Target, Bola-like protein: MSARTDAEAEQNQITSGVTPDTLTSSLKEKLEATHVEIMDLSGGCGQMYEAIIVSPQFAKKTTLARHRLVNAALKQEIAAIHAWTPKCHTPEEWEKKKAAS

Starting minibinder: NHNNMSPAIQRALEREIDRYEDRLIALEIRFHAAEGDRRRQRRIKAEIRRVLAQYRGVLDDYEARGYASYFIAMLYHQVLRIKDIIDALQ

Backbone model:
Amino acid sequence: MSARTDAEAEQNQITSGVTPDTLTSSLKEKLEATHVEIMDLSGGCGQMYEAIIVSPQFAKKTTLARHRLVNAALKQEIAAIHAWTPKCHTPEEWEKKKAAS
Amino acid sequence: NHNNMSPAIQRALEREIDRYEDRLIALEIRFHAAEGDRRRQRRIKAEIRRVLAQYRGVLDDYEARGYASYFIAMLYHQVLRIKDIIDALQ
Repeated sequence: MSARTDAEAEQNQITSGVTPDTLTSSLKEKLEATHVEIMDLSGGCGQMYEAIIVSPQFAKKTTLARHRLVNAALKQEIAAIHAWTPKCHTPEEWEKKKAAS
Repeated sequence: NHNNMSPAIQRALEREIDRYEDRLIALEIRFHAAEGDRRRQRRIKAEIRRVLAQYRGVLDDYEARGYASYFIAMLYHQVLRIKDIIDALQ
């Protein structure tokens, strides 16, 4: 198996540019996220992601409004994957969630 | 072909979905504004479910016309996410 052929196949598979690192960078840049956890639920295939996203920009927004804000910020990234499940918290909500566990 | 939707068709679907999401968020805001009025909240939740069914119906129509793409699959997933959020409203 040729290393070049494998690299080309992986590059073609990654042409969308979507990885946990790119999703994290976009969320920090576009939504001022202060904490991001990305989980690949597709066994490392990069097609199903769940995310914990903490951002002050979620303040005073309903759950659906937060969801839409995230999806708008990541429009191109999530169009390249099968499933995207954001879980959106303000910093205050996140601190309360950690204290209650 | 994993994606048989032209960019124009995809943009038209995106605009239609944006309108449904606008309606859903507006209803969600009204739901929370009706805190303490259980009858009104129940009616709003029912309307949200009707709007979500219309959203899903748009996707069903695209599939019935033979369109297939990762974008449509993602939108079906988003419908399920929204349903879970709605079912959890109090």

All structures and outcomes described here are computed predictions, and none comes from an experiment.

## Design 1

What does the binder mutation E28Y do?

Prediction: The modelled interface deteriorates sharply. Binder E28 lies against target T62 and L64, hydrogen bonding to T62 and the backbone of T63 and L64. With tyrosine, no reliable pose emerges, probably because the ring cannot replace a carboxylate at the start of this target helix.

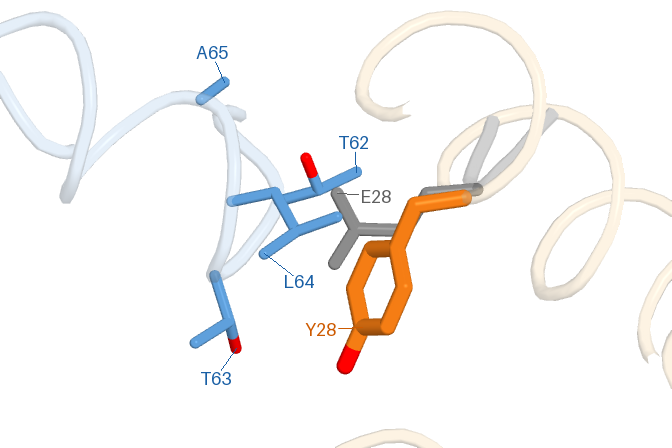
E28Y overlaid on the earlier pose, with the old side chain gray, the new one orange and target T62, T63, L64 and A65 blue. These views use one predicted model apiece and draw its polar contacts as dashes; only those that persist from model to model count as bonds in the text.

## Design 2

How does I25F fare?

Prediction: It is predicted to bind far worse. Binder I25 touches target L64, A65 and R68, whereas phenylalanine keeps only A65. Binder E21 also loses its salt bridge to target R68, and binder E28 its bond to target T63, suggesting that the bulky ring displaces its neighbours.

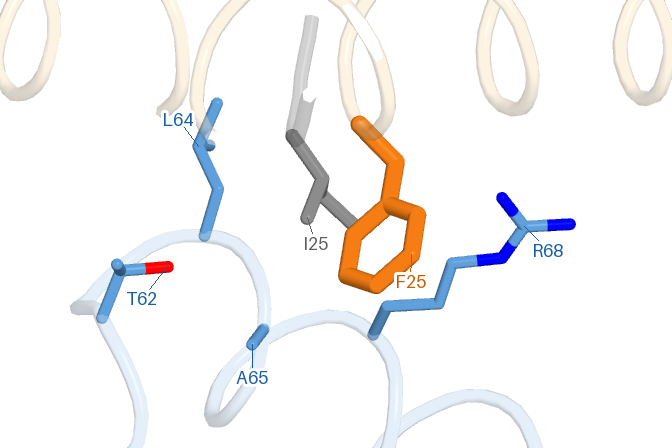
I25F beside target T62, L64, A65 and R68.

## Design 3

What follows from Y70R+Q78R?

Prediction: The modelled interface improves, and this design becomes the reference. Binder Y70 rested on target H82, while R70 only grazes target A79 and A80. Binder Q78 hydrogen bonded to target N71 and the W84 backbone, while R78 packs against that asparagine. Binder H77 loses its bond to target T85. These contacts do not explain the gain, and neither mutation can be credited alone.

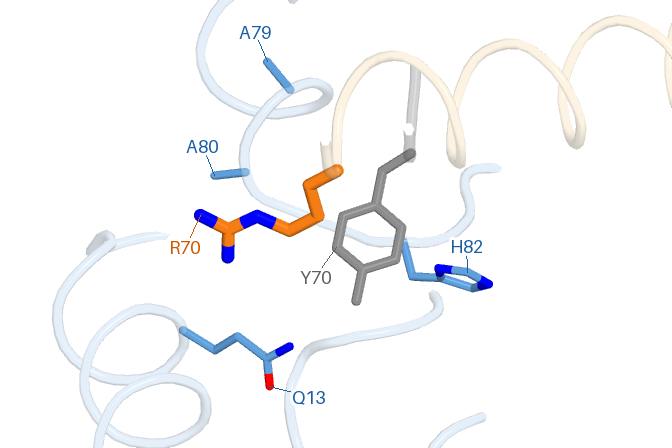
Y70R with target Q13, A79, A80 and H82.

## Design 4

How does D18N compare with the reference?

Prediction: The calculation rates them about equally. Binder D18 forms a salt bridge with target R68, which the neutral asparagine hardly reaches. That charge pair appears dispensable, perhaps because binder E21 and D22 also engage the arginine.

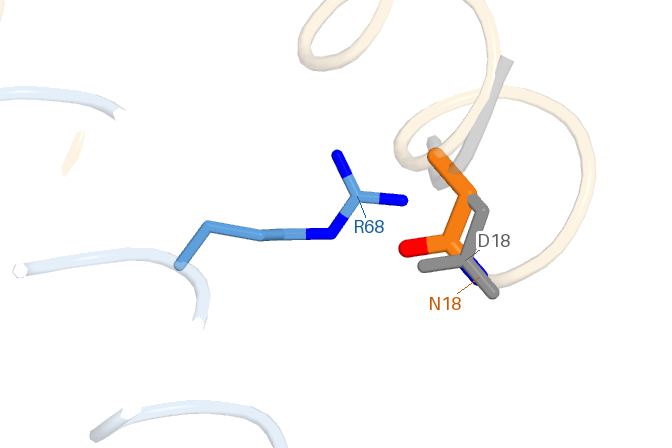
D18N near target R68.

## Design 5

What about D18E?

Prediction: Expected binding is essentially unchanged. Glutamate keeps the charge but only brushes target R68, and binder E21 stops packing against that residue. Again, the salt bridge from binder position 18 seems to matter little.

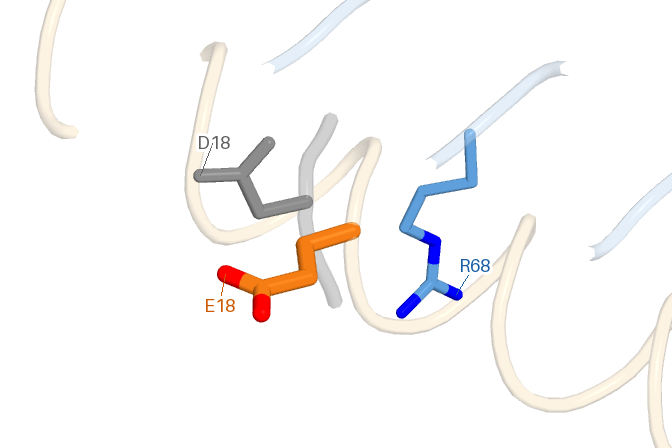
D18E near target R68.

## Design 6

What is the effect of E21I?

Prediction: The modelled interface holds level. Isoleucine preserves the packing of binder E21 against target R68 but gives up the salt bridge, so this charge too appears optional while other acids remain nearby.

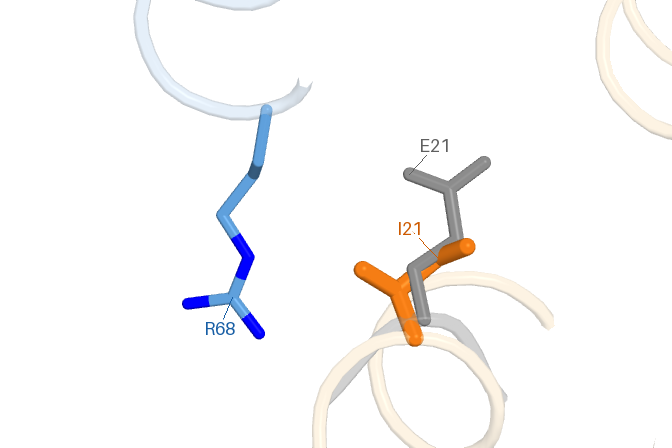
E21I beside target R68.

## Design 7

How does E28Y fare in the current reference?

Prediction: It is strongly disfavored by the calculation. As before, the variant has no dependable pose. The arginines at binder positions 70 and 78 evidently cannot make up for the glutamate's hydrogen bonds to target T62, T63 and L64.

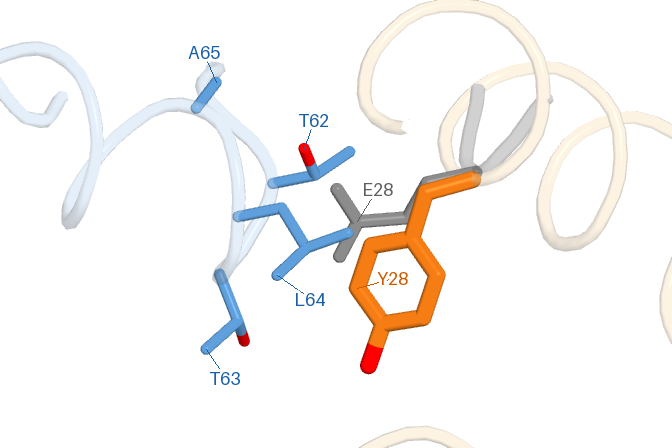
E28Y overlaid on the earlier pose, with target T62, T63, L64 and A65.

## Design 8

What happens with H77M+I85S?

Prediction: This is expected to be a much weaker binder. Binder H77 lay against target A83, but methionine finds no lasting contact. Binder I85 covered target T63, L64 and H67, while the small, polar serine only skims the first two. Either loss of packing could be responsible.

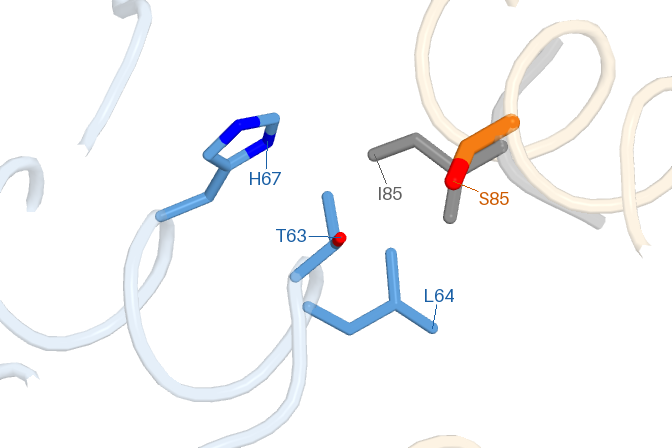
I85S facing target T63, L64 and H67.

## Design 9

How does the calculation treat I82L+I85E?

Prediction: The pair is heavily disfavored. Both binder isoleucines touched target L64, with I85 also reaching target T63 and H67, and the variant cannot be placed with confidence. A charge beside the leucine may be costly, though the altered branching at binder position 82 could also contribute.

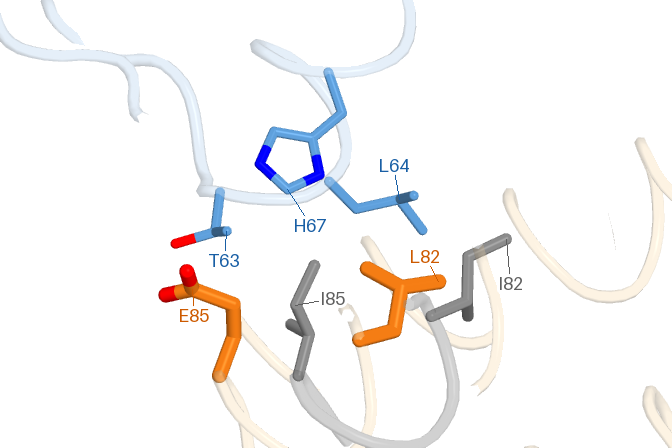
I82L+I85E with target T63, L64 and H67.

## Design 10

What does L24F change?

Prediction: The design is predicted to bind much worse. Either side chain only grazes target L64, but binder I82 loses its packing there, and binder R78 moves from target N71 to H67. The larger ring seems to act indirectly, by shifting the binder's third helix.

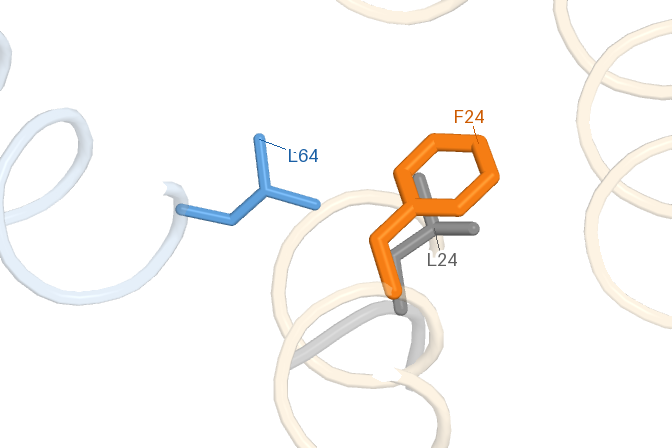
L24F near target L64.

## Design 11

What comes of I25M+I82P?

Prediction: The modelled interface deteriorates severely. Both binder isoleucines packed against target L64, and no trustworthy pose remains. Proline lacks the backbone hydrogen that a helix needs, making it a likely cause, although the methionine is not tested separately.

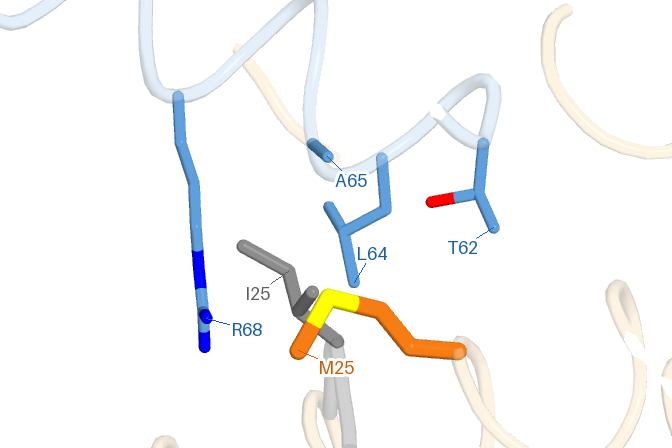
I25M with target T62, L64, A65 and R68.

## Design 12

Where does I85A stand?

Prediction: It is expected to bind about as well as the reference. Alanine keeps contact with target T63 but not L64 or H67. At target R68, binder D18 gains a backbone hydrogen bond and binder E21 loses its packing. Bulk at binder position 85 seems unnecessary, so design 8 more likely suffers from serine's polarity or from H77M.

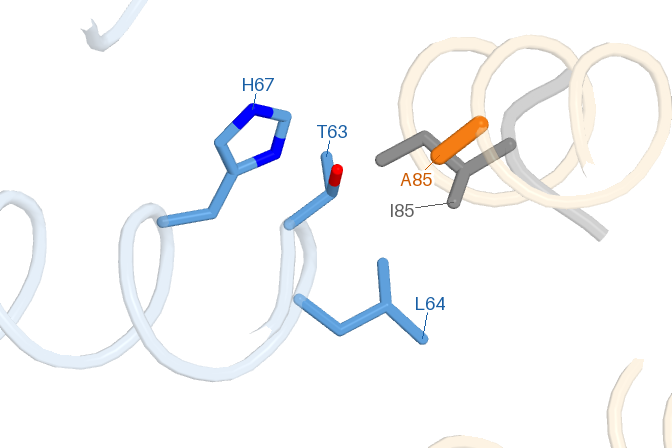
I85A facing target T63, L64 and H67.

## Design 13

What does H2F+D18F do?

Prediction: The calculation shows no clear preference. Binder position 2, in a loop, makes no stable target contact either way. Binder F18 trades the salt bridge with target R68 for packing, while binder E21 stops packing there, so the changes may roughly cancel.

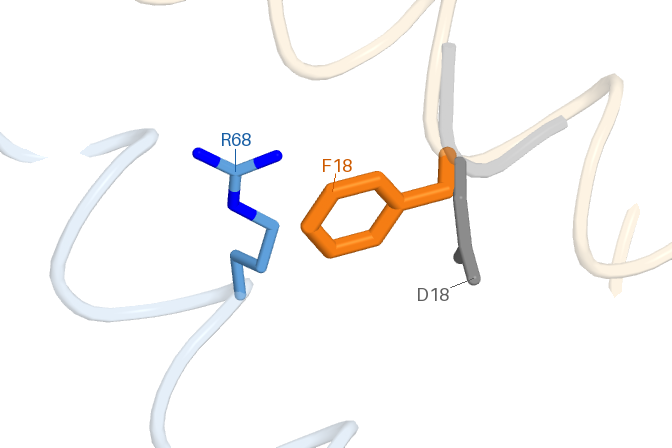
D18F beside target R68.

## Design 14

How does R81V compare?

Prediction: It is predicted to bind better and joins Y70R+Q78R in the reference. Valine packs against target T85 as arginine did, binder H77 regains its hydrogen bond to that threonine, and binder E21 loses its packing against target R68. A compact, uncharged side chain plausibly lets the helix settle against the target strand.

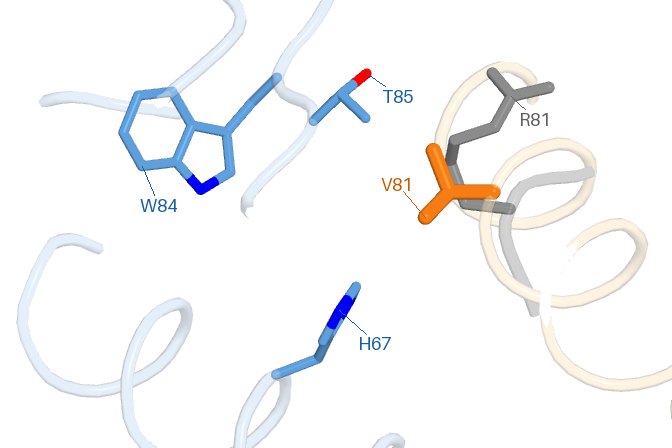
R81V with target H67, W84 and T85.

## Design 15

What results from I25L+R78T?

Prediction: A much weaker binder is expected. Leucine retains the contacts with target L64, A65 and R68, but the short threonine loses target N71. New packing of binder E21 on target R68 and binder M74 on target I81 does not compensate. The contacts point toward R78T without isolating it.

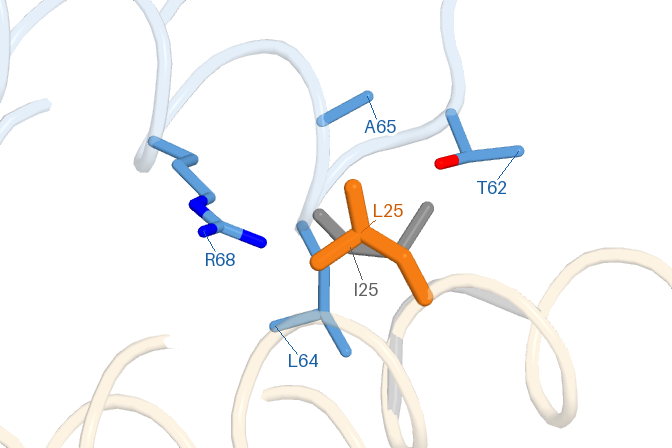
I25L with target T62, L64, A65 and R68.

## Design 16

What is the effect of I25E+E63R?

Prediction: Modelled binding stays about the same. Binder E25 loses target L64 but keeps A65 and forms a salt bridge with R68, against which binder E21 packs again. Binder position 63, in the second helix, has no steady contact before or after. Charge pairing may offset the lost hydrophobic contact, something phenylalanine cannot do in design 2.

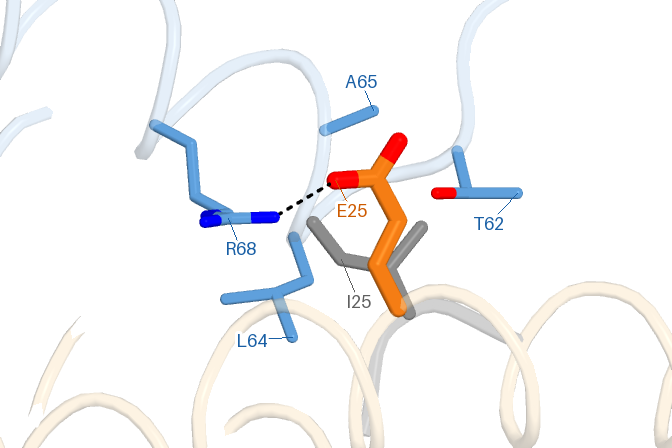
I25E with target T62, L64, A65 and R68.

## Design 17

How does D22E+R78F fare?

Prediction: The modelled interface deteriorates greatly. Binder E22 keeps the salt bridge to target R68 and adds packing. Binder F78 leaves target N71 for L64 and H67, while binder L24 gains target L64 and binder V81 loses target T85. The ring may pull the helix off the target strand.

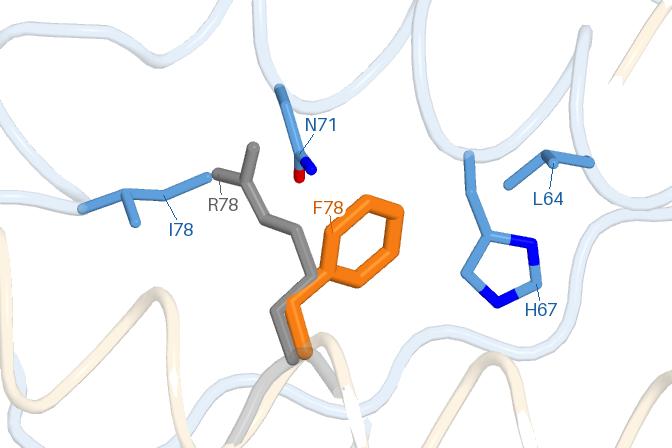
R78F among target L64, H67, N71 and I78.

## Design 18

What does M5I change?

Prediction: It is neither favored nor disfavored. Binder position 5 lies in a loop where neither side chain steadily touches the target, which probably explains the indifference.

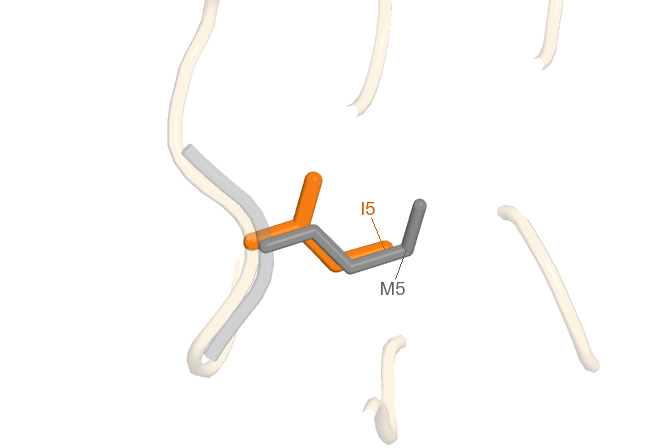
M5I, with no target residue close enough to draw.

## Design 19

What happens with D22E+A73Q?

Prediction: Predicted binding is comparable, and the reference stays. Binder E22 again adds packing to its salt bridge with target R68, and binder Q73 rests on target H82, which alanine scarcely reached. Extra contact thus need not bring a gain. The tolerance of D22E here also suggests that R78F drives the decline in design 17.

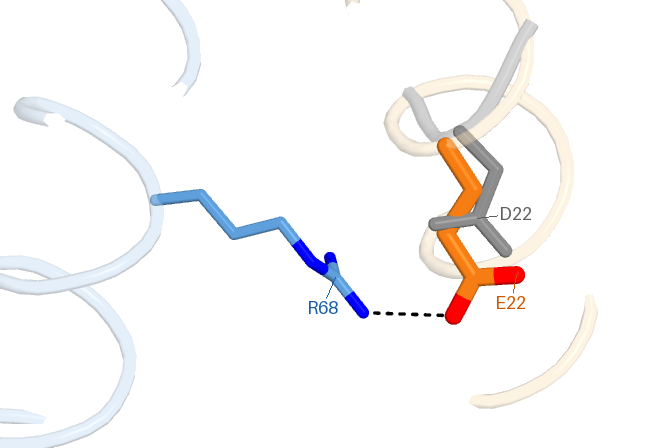
D22E beside target R68.

## What the predictions favor

The best design is design 14, which carries Y70R+Q78R+R81V. It has a confidently modelled interface and is predicted to bind far better than the start.

Its sequence: NHNNMSPAIQRALEREIDRYEDRLIALEIRFHAAEGDRRRQRRIKAEIRRVLAQYRGVLDDYEARGYASRFIAMLYHRVLVIKDIIDALQ

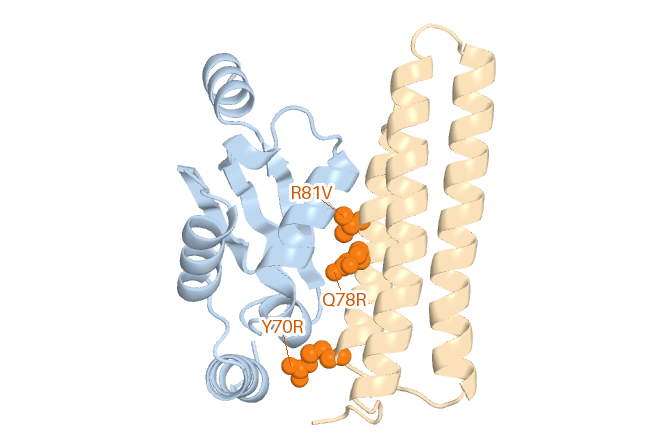
The final complex, with the target pale blue, the binder pale orange and the side chains that differ from the start as orange spheres.

On the binder's first helix, the predictions favor E28, whose carboxylate bonds to target T62 and the adjoining backbone. Binder position 25 suits isoleucine against target L64, A65 and R68, with glutamate apparently tolerated. Binder E14 and D22 pair with target K75 and R68 respectively, whereas the acids at binder positions 18 and 21 are individually replaceable.

On the third helix, they favor the two arginines together: in the final model, binder R70 hydrogen bonds to target N12 and the A80 backbone, and binder R78 lies against target N71. Binder H77 and a compact V81 meet the target strand at T85. Nonpolar side chains complete the surface, with binder M74 on target I78 and H82, and binder I82 and I85 on target L64, though alanine suffices at 85.

The predictions argue against aromatic rings at binder positions 24, 25 and 28. Less certainly, since the evidence comes from paired mutations, they also argue against replacing binder H77 or R78, placing proline at 82, or making position 85 polar.